Mutating a minibinder against RimM

The target is ribosome maturation factor RimM from Bacteroidota, or possibly one domain of it.

Target sequence: MQDKLYLGQLNNYNLSGEFVLNFEKNIFHELKEKGLIYIEIDNRLVPFFLLSVKRKSRTAAIVKFDDIITPKRLEKLADCKVYIIDSEEEIIQHDNNDDFDINSLIGFSLFDIEKGEIGKVKEINIYSYNVILIVFKGRREILVPYADEIIQEIDFDKKTILANLPEGLLDLYL

Starting binder sequence: MSKRDYRIIVALIDILIKLYKKIQKLKKQIKKNPTKELEKEYKETNKEFLKQYKAFVKAYKEAKKQ

Here is the predicted structure of the unmutated complex.
């Protein structure tokens, strides 16, 4: 398990996507030096690159993320906890939240409506707000972006995911 | 993973998500009212998706070599 350092908590944002990051100790130098922070969203640490970091006070900074973030996604980031991680590896930690947890899909079998069984979810990678399912069938590593329009059904009892993949995607792996 | 690689991957995923949504919207429209114009737009959108998907997979694999 890689060490994580709690930086503080995001707060207030404006329409230009700037957030106030409140921290308990003077970590402003670390923010500027790293340029990469992790935000806890649904008990997962999601990497975000910083576009800008401005000091607001001794214990607060104004941060803007390099990613394109919609107004709806801005609202989800408010009040989230923020960390720094020493390693480049992403760690998906299982949580105890009774609500939907994307990490619970590891080990699920992915099925396509037309093509049938595709493989098993081995990894889940998160880039900004976007989730990628890493599905294996033998040696084939199939990358499946997780989107509401693609995912038709998730059966937690059978541990299956039914998807409607775009025409031709699976043919790229023949 | 470098900051450059991460930005490329995020941008490509954002494009793929938009194309996924458009493909699904077109499929619903074609089911309701099939026209040559809608079928052409669907084929073009799906072709663009596959192009961007290949770029995404390449960028992902390059970043994983690190």

Every structure and every effect on binding described here is a computed estimate, and none has been measured.

How do Y42->M and K54->D, both in the binder's second helix, affect the favourability of binding? It is predicted to fall, so the starting design remains the baseline. Y42 hydrogen-bonds to the target's E167, and K54 lies against the target's L172. Neither replacement keeps a lasting contact, probably because methionine lacks the hydroxyl and aspartate lacks the reach.

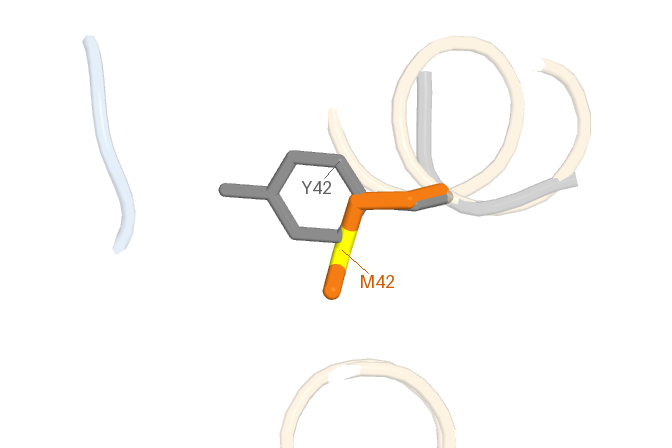
Y42->M with the old binder overlaid on the new pose and no target residue near enough to draw; close-ups show old side chains in gray, new ones in orange and target residues in blue. Dashes in these pictures mark polar contacts in a single prediction; the text goes by what most predictions agree on, which may be fewer bonds.

Would I17->Y in the first helix and L50->N in the second be worth keeping? No, predicted binding declines sharply. Y17 gains contact with the target's N130, P145 and A147 and bonds to its Y146 backbone. N50 bonds to the target's G168 backbone but gives up leucine's contact with L169. That lost hydrophobic contact may outweigh the new bonds, though the tyrosine could also be responsible.

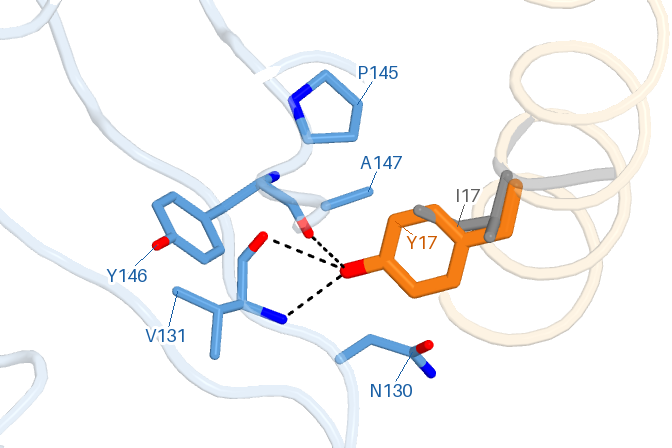
I17->Y near target N130, P145, Y146 and A147, with the old binder overlaid on the new pose.

Are Y20->F in the first helix and L50->G a good idea or a bad one? A bad one, with a large drop in predicted affinity. F20 keeps the tyrosine's contacts with the target's I150 and P166 and adds E149. G50 only grazes the target's G168. Glycine is the likelier cause, since it removes a hydrophobic side chain and tends to destabilize helices.

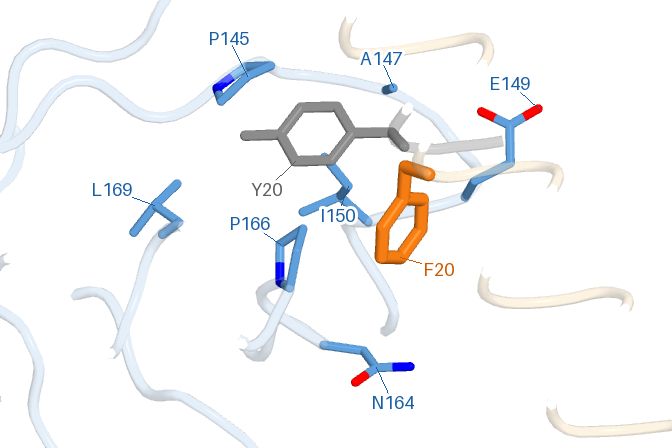
Y20->F beside target E149, I150 and P166.

What happens to binding with I17->L and L50->G? It is modelled as much less favourable. Like isoleucine, L17 only brushes the target around N130 and A147, while G50 again leaves the target's L169 untouched. The binder's D14 and Y42 also lose hydrogen bonds. A second large decline with the same glycine strengthens the case that position 50 needs a side chain.

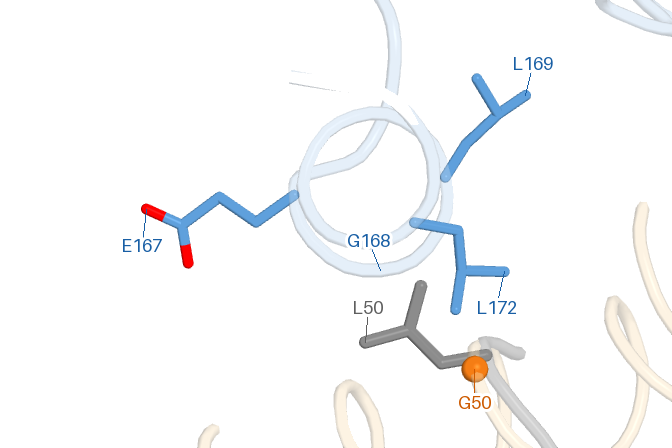
L50->G beside target G168, L169 and L172.

If I23->R in the first helix and L50->V were adopted, would they help? No, computed binding weakens greatly. Position 23 makes only glancing contact near the target's P166 with either residue. V50 meets the target's G168 and L172 but misses L169. Being hydrophobic may not be enough here, as valine is shorter than leucine and less suited to a helix.

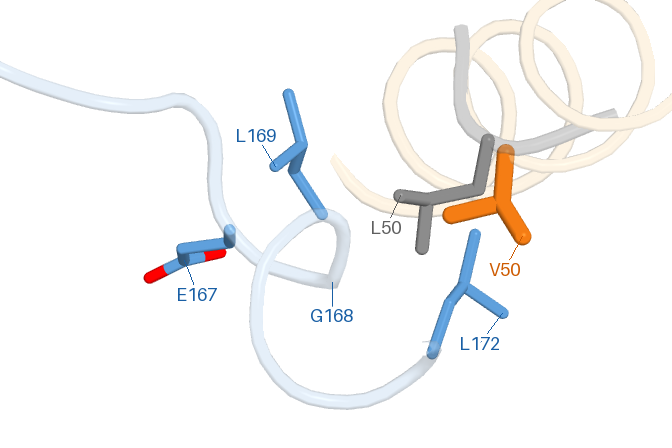
L50->V beside target G168, L169 and L172.

Good idea or bad: K27->N in the first helix with L50->T? Bad, as predicted affinity falls steeply. N27 loses only a faint contact with the target's N164. T50 bonds to the target's G168 backbone and touches L172, but it too misses L169. As with asparagine, a backbone hydrogen bond seems a poor exchange for leucine's fit.

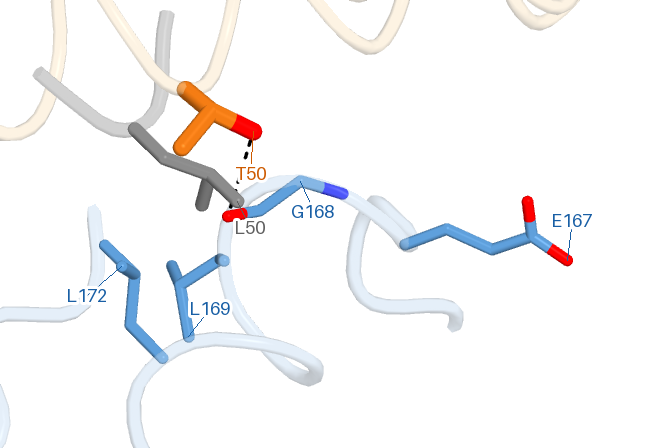
L50->T beside target G168, L169 and L172.

How does binding respond to Y6->K and V10->S in the first helix? It is predicted to become more favourable, and both mutations enter the baseline. K6 stays against the target's Y127, though the tyrosine's bond to the S128 backbone goes. Where valine simply rested on the target's Y127 and S128, S10 hydrogen-bonds to the Y127 backbone and to N130. The binder's D14 also settles against the target's Y129. A small hydroxyl plausibly suits this polar loop, but the two mutations are not tested separately.

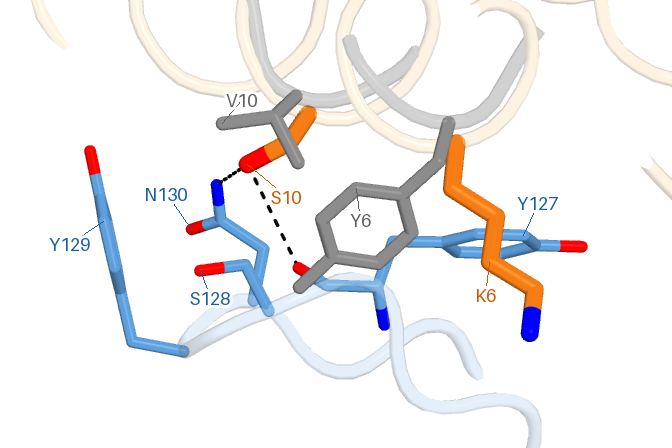
V10->S and Y6->K near target Y127, S128, Y129 and N130, with the old binder overlaid on the new pose.

Would I13->Y in the first helix and Y53->V in the second be worth adopting? No, modelled binding is far weaker. Y13 keeps the target's N130 and I132, adds P145 and bonds to the V131 and Y146 backbones. V53 keeps the target's L169 and L172 but loses the tyrosine's contacts and hydrogen bonds with L143 and Y173. Removing a ring that serves both hydrophobic and polar partners is the likelier cost.

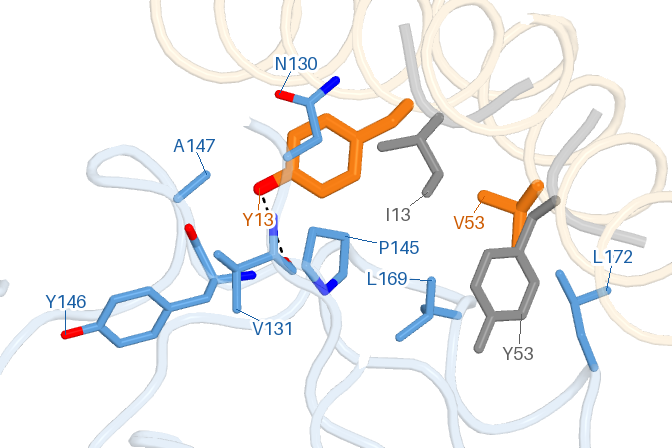
I13->Y and Y53->V among target N130, V131, P145, Y146, L169 and L172.

Is M1->L at the binder's tip, together with I17->V, a good idea? No, predicted affinity drops. L1 lies against the target's Y127 just as methionine does. In this baseline I17 rests on the target's A147, which the shorter valine hardly reaches, so that loosened contact may explain the decline.

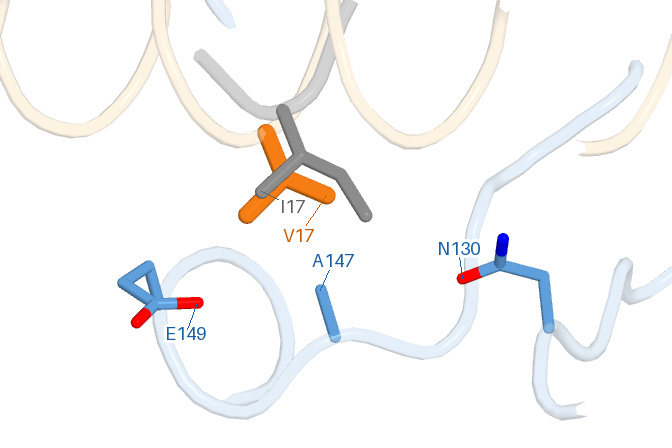
I17->V near target N130, A147 and E149.

How is binding affected by I13->L and, in the second helix, F49->L? It is essentially unchanged in the prediction, and the baseline stays. L13 retains the target's N130 and I132 and adds P145, while L49 retains P166 but loses L169. Either both hydrophobic swaps are tolerated or a gain offsets a loss.

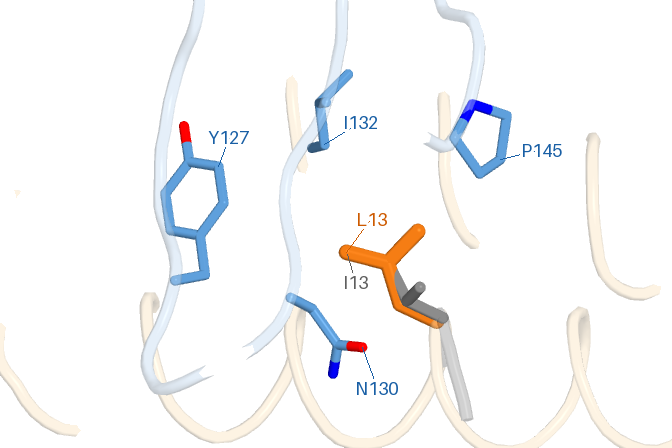
I13->L beside target N130, I132 and P145.

Are S10->W and L50->F worth keeping? No, binding is expected to decline greatly. W10 touches the target's Y129 but loses the serine's hydrogen bonds, and the binder's D14 loses its bonds to the same loop. F50 spreads over the target's E167, G168, L169 and L172. The disrupted loop contacts could explain the result, leaving it unclear whether phenylalanine fits at 50.

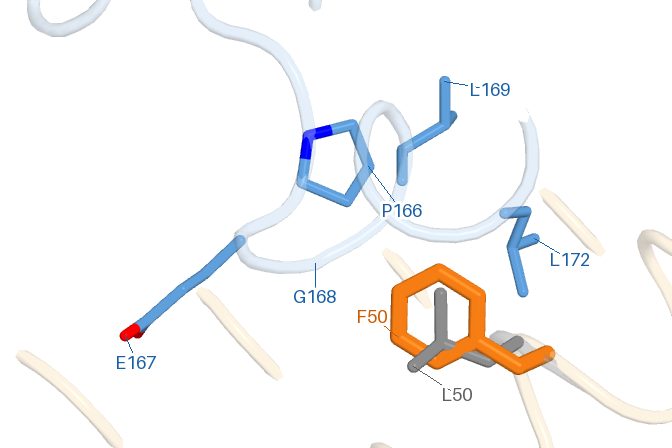
L50->F beside target E167, G168, L169 and L172.

Good idea or bad: Q24->V in the first helix and Y60->W in the second? Neither, really, since predicted binding holds steady and the baseline stands. V24 gives up a slight contact with the target's N164. W60 preserves the tyrosine's bond to the target's N125 and its contacts with Y127, I134 and L143, while adding E141 and a bond to Y127. A larger ring appears to fit without clear benefit.

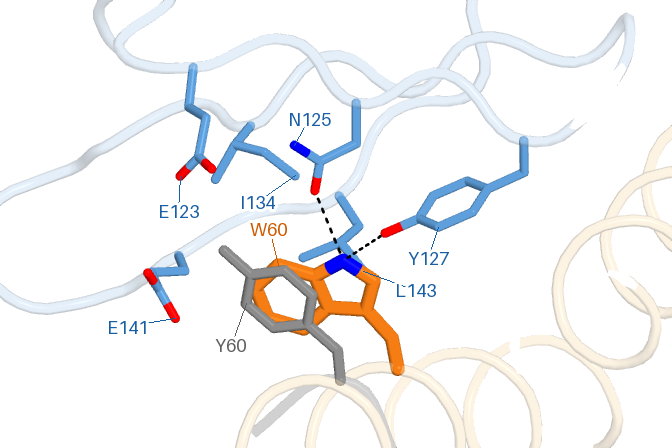
Y60->W among target N125, Y127, I134, E141 and L143.

What do L50->M and K64->S, near the end of the second helix, do to binding? They leave its computed favourability about the same, and neither is carried forward. M50 keeps the target's G168 and L169 and adds P166, suggesting that a long, flexible hydrophobic chain can stand in for leucine. S64 loses the salt bridge to the target's E141, apparently at little cost.

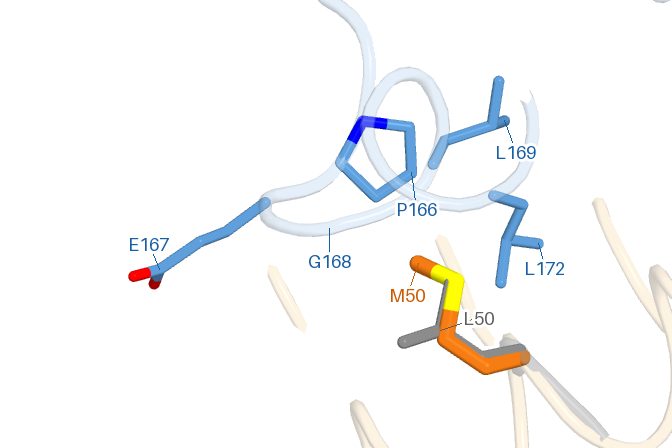
L50->M beside target P166, G168 and L169.

Would adopting S10->F and L50->T pay off? No, predicted binding is much worse. F10 touches the target's Y127 and N130 without the serine's hydrogen bonds, and the binder's D14 parts from the target's Y129. T50 again bonds to the target's G168 backbone and misses L169. Either change could account for the decline.

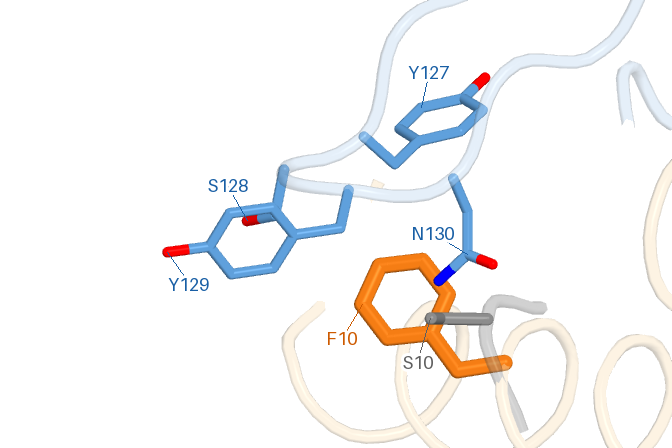
S10->F beside target Y127, Y129 and N130.

Are I9->G in the first helix and Y60->L a good idea? No, modelled affinity falls a long way. G9 almost loses the target's Y127, which isoleucine rests against, and may weaken the helix. L60 keeps the target's Y127 and L143 but loses I134 and the bond to N125. Both mutations thin the contacts around Y127, so the cost may be shared.

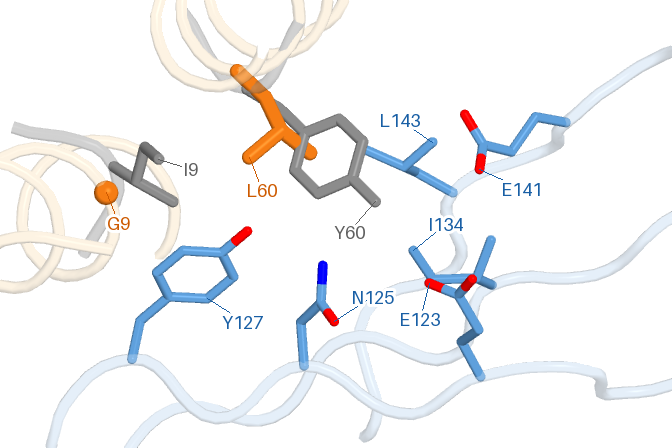
Y60->L and I9->G near target N125, Y127, I134 and L143.

How does binding fare with S10->V and, in the second helix, N46->Q? It is predicted to be far less favourable. Restoring valine removes the serine's hydrogen bonds, while the binder's K6 loses the target's Y127 and D14 loses its bond to N130. Q46 still bonds to the target's E167, but no longer to its backbone. This fits a preference for serine at 10, although glutamine may contribute.

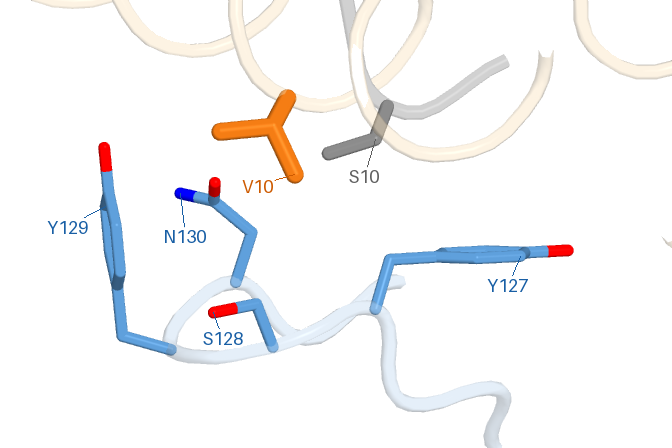
S10->V beside target Y127, Y129 and N130.

If S10->L and Y60->D were adopted, would they be worth keeping? No, computed binding declines. L10 touches the target's Y127 without hydrogen-bonding, and the binder's D14 again loses its bond to N130. D60 bonds to the target's N125 and Y127 and keeps L143, but loses I134. Those polar bonds might explain why the drop is milder than with the other replacements of S10.

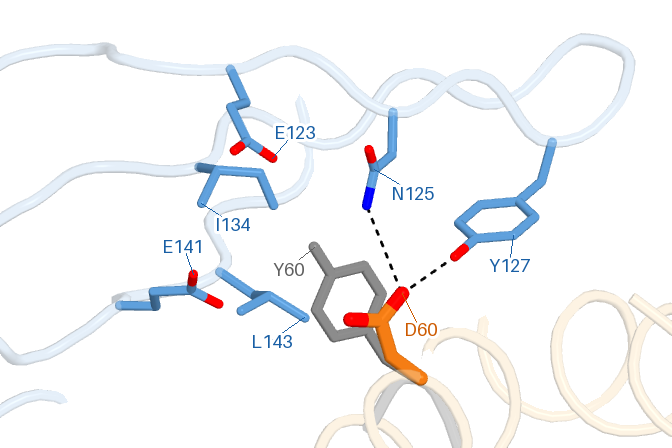
Y60->D near target N125, Y127, I134 and L143.

Good idea or bad: I9->L with Y20->N? Good, as predicted affinity rises, and both join the baseline. L9 keeps the contact with the target's Y127. N20 touches only the target's I150, giving up the tyrosine's contact with P166 and its bonds to E149 and N164. Meanwhile the binder's Q24 bonds to the target's N164, N46 rests against E167, and Y60 bonds to E141. A smaller residue at 20 may let the helices settle differently, but the contacts do not clearly explain the gain or assign it to one mutation.

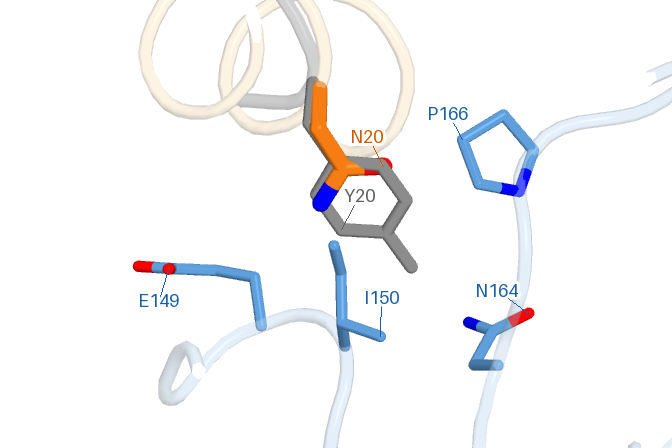
Y20->N near target E149, I150, N164 and P166.

The best design overall carries Y6->K, I9->L, V10->S and Y20->N. It is predicted to bind better than the starting design, and its interface is modelled with confidence.

Final binder sequence: MSKRDKRILSALIDILIKLNKKIQKLKKQIKKNPTKELEKEYKETNKEFLKQYKAFVKAYKEAKKQ

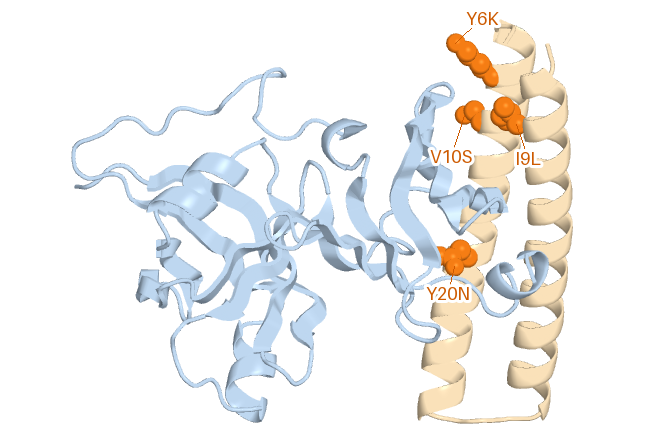
The final complex, with the target in pale blue, the binder in pale orange and side chains that differ from the start as orange spheres.

What does this target want from a binder? Along the first helix, the predictions favor a small hydrogen-bonding residue at 10, with S10 and D14 engaging the target's Y127 to N130 stretch. Around them they favor hydrophobic side chains: leucine or isoleucine at 9 and 13, and isoleucine at 17 to reach the target's A147. Position 20 does not appear to need a ring.

Along the second helix, they favor leucine or methionine at 50 against the target's G168 and L169, tyrosine at 53 spanning L143 to Y173, and tyrosine or tryptophan at 60 over I134 and L143. The binder's Y42 and N46, bonded to the target's E167, and K54, against L172, also look worth preserving.

The predictions argue against glycine at 9, hydrophobic residues at 10, short or polar residues at 50, and shrinking 53 or 60. Since every candidate pairs two mutations, these preferences are inferences, best supported at positions 10 and 50, where the pattern recurs with different partners.